# A helical minibinder against an Amycolatopsis metal-binding protein

Target, a TIGR03086 family metal-binding protein from an unclassified Amycolatopsis (possibly one domain of it): MALDRFLLASKGFADHLRAVSPDRWTAPTPCTEWDVRALVNHMTRGNINYVGLLRGATREEFLALRDADALGDDPVGAFAESVRVFAAAFAEDGALDRVVDYPLGKLTGGRALDVRTADSAVHTWDLARALGADDTLDPSLVAWLDEDFDAIYAGLALGPRFFAAPPPGPPGASRQDRLLTRFGRDPR

Starting binder, 67 residues: ETAFERQFRKLRRILKALRRAGPGDPALRRRLRRMLERVLRVIVRLLFGDDDDDDDDDDDDDDDELD

In silico complex, binder last:
Amino acid sequence: MALDRFLLASKGFADHLRAVSPDRWTAPTPCTEWDVRALVNHMTRGNINYVGLLRGATREEFLALRDADALGDDPVGAFAESVRVFAAAFAEDGALDRVVDYPLGKLTGGRALDVRTADSAVHTWDLARALGADDTLDPSLVAWLDEDFDAIYAGLALGPRFFAAPPPGPPGASRQDRLLTRFGRDPR
Amino acid sequence: ETAFERQFRKLRRILKALRRAGPGDPALRRRLRRMLERVLRVIVRLLFGDDDDDDDDDDDDDDDELD
């Protein structure tokens, strides 16, 4: 069930978030624009902004808030609340069938939920790498992303095309490593 | 069964019951949404490593709404 996948991906991110020590908030991540705090803010703000889309926000309003601070003085609590608010909103009647003004193209709420889940799973890996932690993602999420990639992103006007079918990884590369390459990461 | 897995099972039951109920029974839907909010609060608490099942005394797994 799609909401289960979102909550599972959010748990993976939360497990690493709880491990961020006070001196690691400025550490770099694989997302070269973002240190750890900025990555956690992106995840938290994104959950809030997706709820805005369900409530009628335009893509312009979504983008205007993309970098606005959502963490304040309690990043862990802010992320947890954003997950709860997202899950409650996407559980509402008609939410999954509602058309939303996502910046890369109009989506149903169900497609938007899947896009958010994919982003949450990949950013879990980004955070794990920033912390030097175990970067193994949940195998059911990896399998779903690998099998459903084209359906999740169908018809979206992707900016620089980092999702084009990348070259195969080296012989023996794991399913996760090949998937992360498709998301523009270097899993080495 | 972990506390997290138990809450996911409750979540799935509530969402199934909401889908089955449709718009025709507002009282049932309102009860199901209160249960949903409670389950989501517990799930969020568990995201931070709290394995304690704070809401076990409010568990209505046998409620007619969840058939």

The target site was mostly helical, with one stretch running from Met1 to Arg18 and another from Val76 to Asp93. Nothing was measured: all structures and outcomes here came from prediction. Each mutant was compared with the baseline, the best design up to that point.

## The two binder helices

The first mutant changed phenylalanine 8 to leucine in helix 1. The starting binder could not be placed reliably, so the old residue had no assignable contacts. The mutation greatly tightened predicted binding and became the baseline. Leu8 rested against target Leu7, suggesting that a smaller, flexible hydrophobic side chain let the helix settle there.

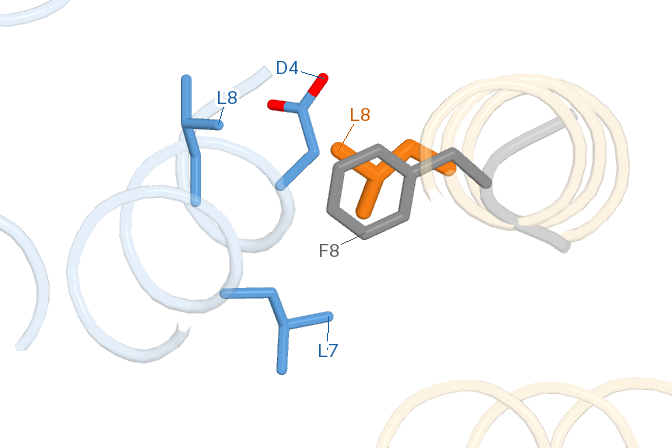
Phenylalanine 8 to leucine near target Asp4, Leu7 and Leu8, with the old side chain gray, the new one orange and the target's residues blue. Dashes in these pictures mark polar contacts in a single prediction; the text goes by what most predictions agree on, which may be fewer bonds.

Next came leucine 36 to aspartate, at a helix 2 position that had only grazed target Ala91. The mutant was expected to bind far less avidly. Asp36 formed a salt bridge with target Arg84, but the binder shifted and its Arg29 lost a bridge to target Asp93. The new charge pair probably did not repay the displacement.

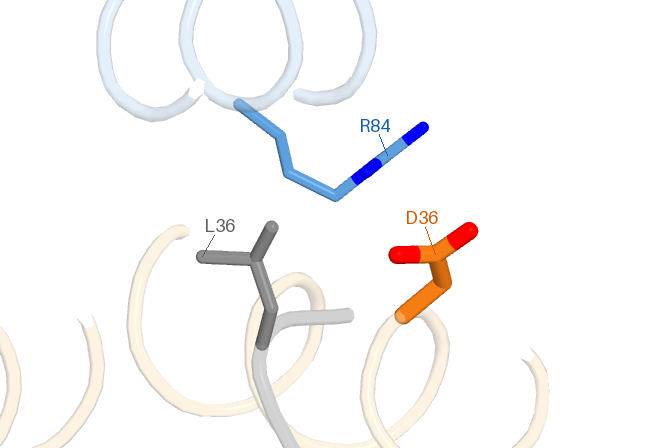
Leucine 36 to aspartate near target Arg84, with the old binder laid onto the new pose.

## The hydrophobic face

One mutant combined phenylalanine 4 to glutamate, arginine 12 to lysine, valine 44 to phenylalanine and leucine 47 to isoleucine. On the target, Phe4 had covered Leu7, Leu8 and Lys11; Arg12 had paired with Asp4; Val44 had met Ala80 and Arg84; and Leu47 had touched Lys11 and Val83. The computed outcome was strongly negative for binding. No dependable pose remained, and no single mutation could be blamed.

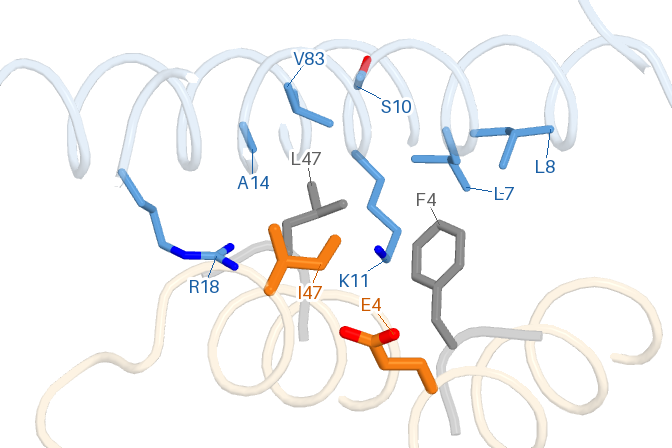
Leucine 47 to isoleucine and phenylalanine 4 to glutamate, with target Leu7, Leu8, Lys11 and Val83.

Another changed phenylalanine 4 to arginine, arginine 12 to serine, leucine 47 to phenylalanine and phenylalanine 48 to leucine. Besides the contacts just described, Phe48 had lain across target Ala14, Arg18, Val76, Phe79 and Ala80. Predicted binding loosened sharply, and the placement became uncertain. Losing both the aromatic ring at 4 and the charge at 12 may have contributed.

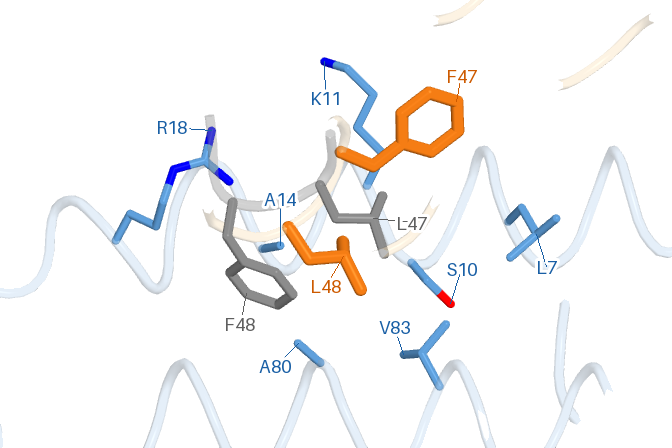
Leucine 47 to phenylalanine and phenylalanine 48 to leucine, with target Lys11, Ala14, Arg18, Ala80 and Val83.

Leucine 8 to arginine was paired with valine 44 to aspartate, replacing residues that had sat on target Leu7 and on target Ala80 and Arg84, respectively. This binder was modelled as much less avid, with no settled pose. Both mutations put charges at packed positions, where shedding water is likely to be costly.

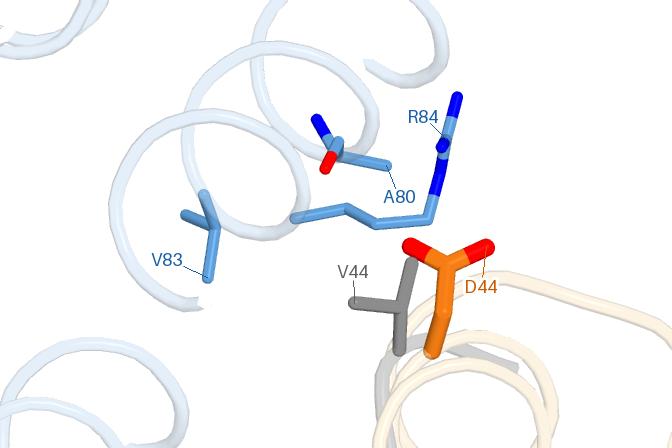
Valine 44 to aspartate, with target Ala80, Val83 and Arg84.

## Helix 2, from Asp93 to Leu7

Arginine 29 to tyrosine came with isoleucine 43 to leucine. Arg29 had bridged to target Asp93, and Ile43 had leaned on target Leu7. The computed effect on binding was heavily negative. Both replacements only skimmed those partners, and binder Arg33 also lost its bridge to Asp93, so both attachment points seemed to suffer.

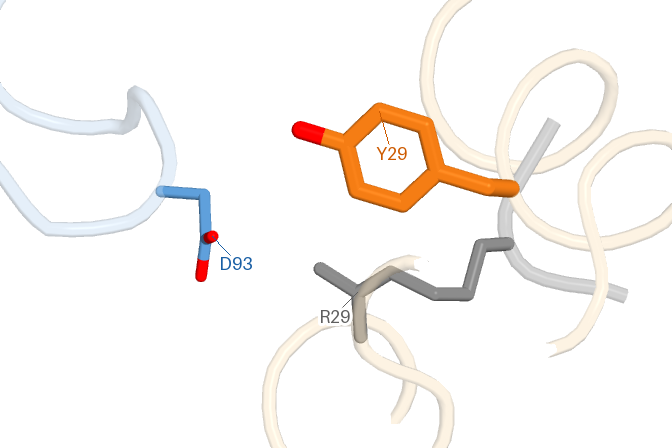
Arginine 29 to tyrosine beside target Asp93.

The next mutant carried phenylalanine 4 to glutamate, arginine 33 to aspartate, isoleucine 43 to valine and valine 44 to phenylalanine. Arg33 had engaged target Asp93 and the Ala91 backbone, while the others had packed around target Leu7 and Ala80. Predicted binding weakened greatly, leaving no trustworthy pose. Repulsion between binder Asp33 and target Asp93 was one plausible cause.

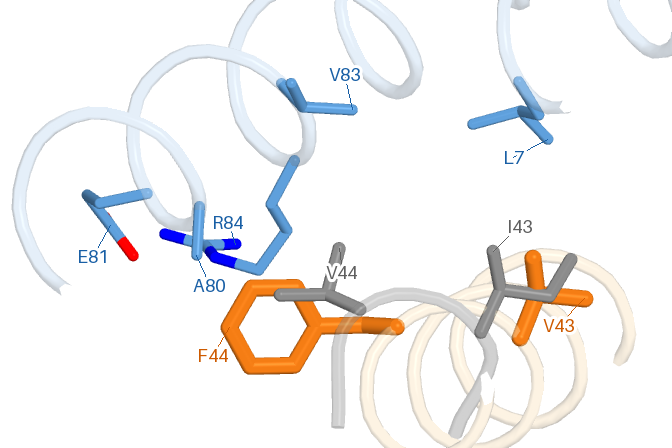
Valine 44 to phenylalanine and isoleucine 43 to valine, with target Leu7, Ala80, Val83 and Arg84.

Phenylalanine 4 to glutamine was then combined with leucine 40 to glycine. Phe4 had covered target Leu7, Leu8 and Lys11, and Leu40 target Ala87 and Ala88. The mutant was expected to bind far more weakly and could not be docked with confidence. Both mutations removed hydrophobic surface, and glycine may also have destabilized the helix.

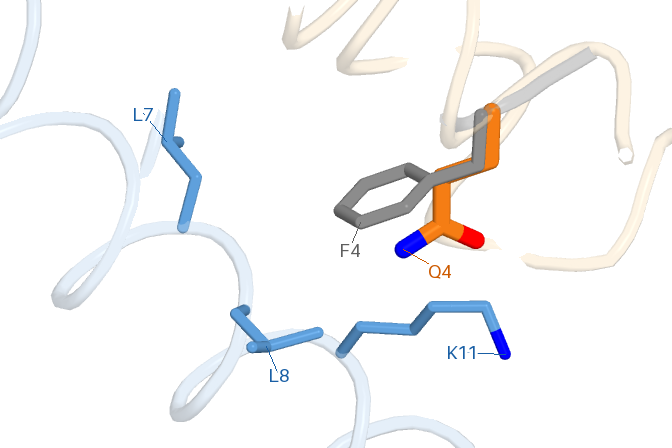
Phenylalanine 4 to glutamine near target Leu7, Leu8 and Lys11, with the mutant laid onto the earlier design's pose.

## The surfaces around Leu3 and Ala80

Leucine 11 to phenylalanine accompanied phenylalanine 48 to alanine. Leu11 had touched target Met1, and Phe48 had spanned the patch around target Val76 and Ala80. The computed outcome was strongly positive, and this became the baseline. Phe11 reached target Leu3 and Leu7, whereas Ala48 kept only glancing contacts. Added hydrophobic burial at 11 or relief of crowding at 48 could have been responsible.

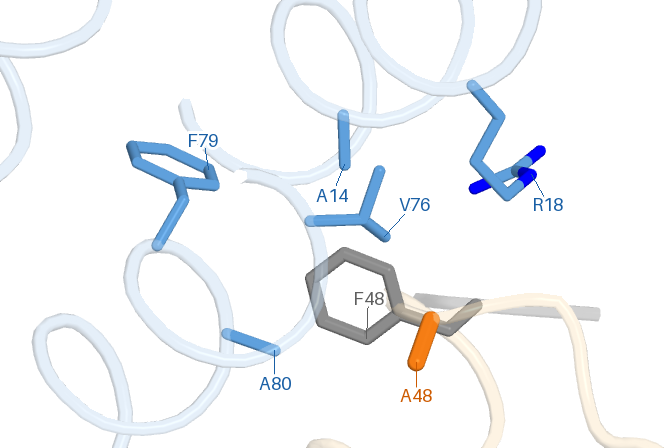
Phenylalanine 48 to alanine, with target Ala14, Arg18, Val76, Phe79 and Ala80.

Valine 44 to threonine, leucine 46 to histidine, leucine 47 to methionine and glutamate 65 to valine followed together. Val44 and Leu47 had flanked target Ala80, Leu46 had brushed target Arg18, and Glu65, in the tail, had no lasting partner. Predicted binding was preserved, and the baseline stayed. Thr44 added target Val83, Met47 extended to target Leu7 and Ser10, and the His46 backbone hydrogen-bonded to Arg18. Similar sizes at 44 and 47 probably maintained the fit.

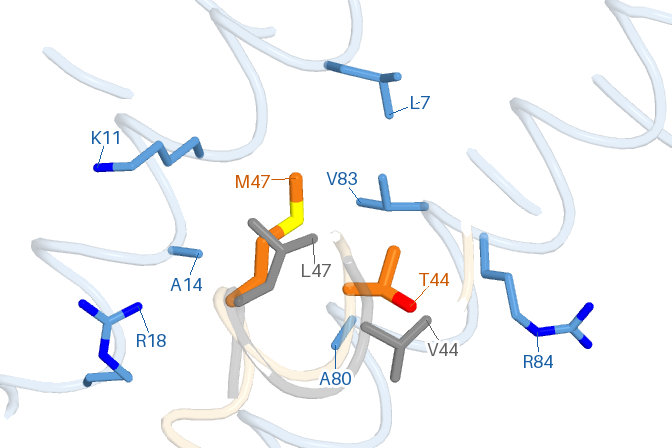
Leucine 47 to methionine and valine 44 to threonine, with target Leu7, Lys11, Ala14, Ala80, Val83 and Arg84.

Leucine 47 to alanine was tried with alanine 48 to valine. Leu47 had nestled among target Lys11, Ala14, Ala80 and Val83, while Ala48 had made only light contact nearby. The binder was modelled as far less avid. Val48 packed against target Val76 and Ala80, but Ala47 retained only Lys11 and its backbone hydrogen bond to target Arg18. Extra bulk next door apparently could not replace the leucine.

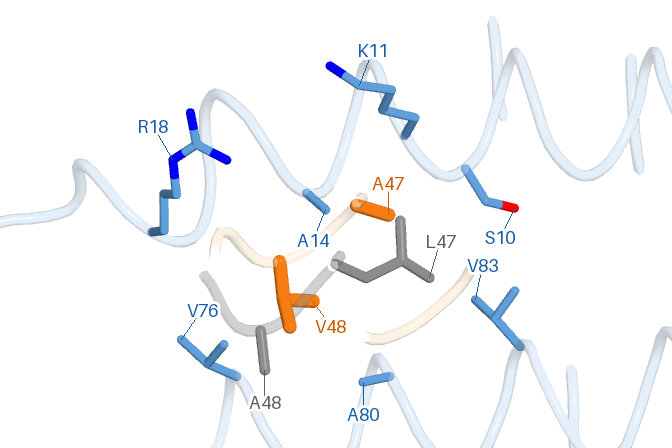
Leucine 47 to alanine and alanine 48 to valine, with target Lys11, Ala14, Arg18, Val76, Ala80 and Val83.

## The polar rim

A further mutant joined phenylalanine 4 to glutamine, arginine 12 to tryptophan, arginine 29 to tyrosine and arginine 41 to glutamate. Phe4 had covered target Leu7, Leu8 and Lys11, Arg12 and Arg29 had paired with target Asp4 and Asp93, and Arg41 had been free. The computed outcome was markedly negative. Gln4 lost both leucines, and Trp12 and Tyr29 offered hydrogen bonds in place of salt bridges, probably a poor exchange.

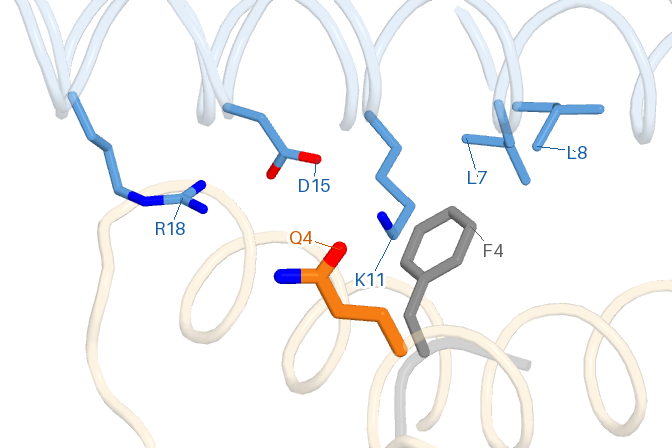
Phenylalanine 4 to glutamine, with target Leu7, Leu8, Lys11, Asp15 and Arg18.

Leucine 15 to arginine came with valine 44 to alanine, leucine 46 to asparagine and leucine 66 to isoleucine. On the target, Leu15 had touched Met1 and Leu3, Val44 had met Ala80 and Arg84, and Leu46 had grazed Arg18; Leu66 had no steady contact. The set tightened predicted binding and became the baseline. Arg15 hydrogen-bonded to the target Ala91 backbone, Ala44 kept the valine's partners, and binder Leu40 and Arg41 gained target Leu7 and Arg84, respectively. The new bond or a closer approach of helix 2 may have helped, but neither was isolated.

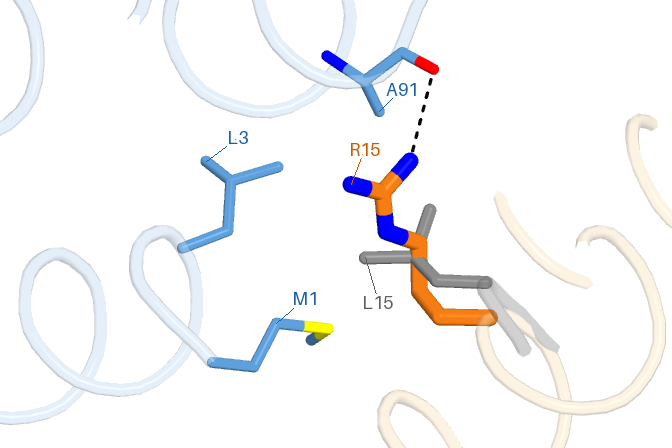
Leucine 15 to arginine, with target Met1, Leu3 and Ala91.

Alanine 21 to valine altered a helix 1 position with no persistent target contact. The mutant was expected to bind much as before and was not kept. Val21 also stayed clear of the target, which likely explained the indifference.

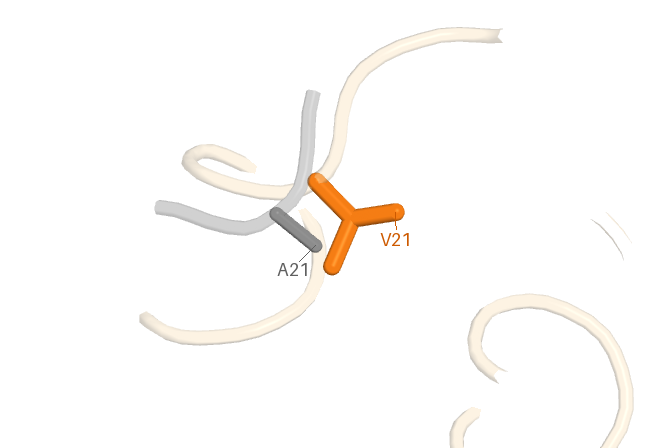
Alanine 21 to valine, with no target residue close enough to draw.

Arginine 41 to glutamate was combined with alanine 44 to tryptophan. Both old residues had touched target Arg84, and Ala44 also target Ala80. The computed outcome was negative for binding. Glu41 made only faint contact with Arg84, without a salt bridge, while Trp44 added target Glu81. The large ring may have held the helices apart.

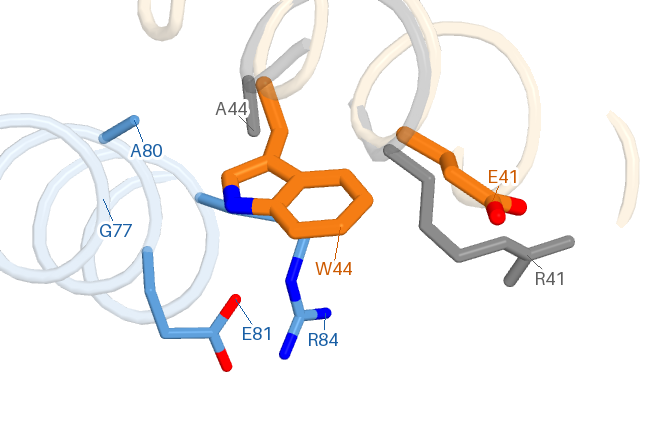
Alanine 44 to tryptophan and arginine 41 to glutamate, with target Gly77, Ala80, Glu81 and Arg84.

Arginine 6 to lysine was paired with arginine 33 to lysine. Arg6 had no regular partner, and Arg33 had bridged to target Asp93. Predicted binding was essentially preserved, and the baseline stood. Lys33 kept the bridge, suggesting that positive charge was what counted there.

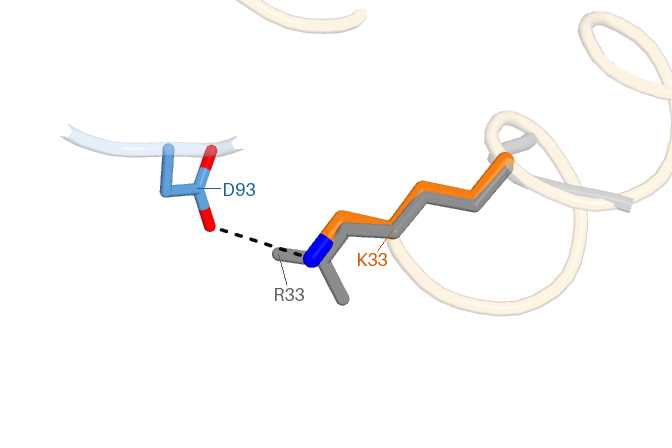
Arginine 33 to lysine beside target Asp93.

## What the target asked of a binder

The best design carried Leu8, Phe11, Arg15, Ala44, Asn46, Ala48 and Ile66. It had a confidently modelled interface and far stronger predicted binding than the start.

Final binder: ETAFERQLRKFRRIRKALRRAGPGDPALRRRLRRMLERVLRVIARNLAGDDDDDDDDDDDDDDDEID

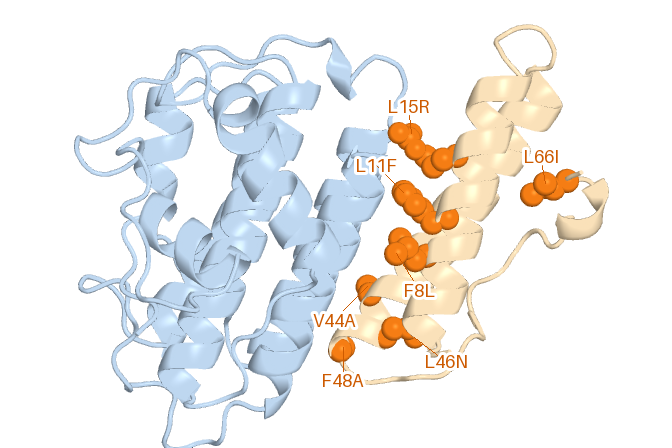
The final complex, with the target pale blue, the binder pale orange and side chains that differ from the start as orange spheres.

The predictions favored a hydrophobic core around target Leu7, supplied by binder Phe4, Leu8, Phe11, Leu40 and Ile43. Position 47 suited leucine or methionine, reaching target Ala14 and Val83, while small residues suited 44 and 48, opposite target Ala80. At the rim, they favored positive charge at binder 12 for target Asp4 and at 29 and 33 for target Asp93, with Arg15 reaching the target Ala91 backbone.

They disfavored polar residues at binder position 4, charge at 8, aspartate at 33 or 36, glycine at 40, aromatics or aspartate at 44, and alanine at 47. Most of these preferences came from combined mutations; only the gain from Leu8 and the cost of Asp36 were isolated.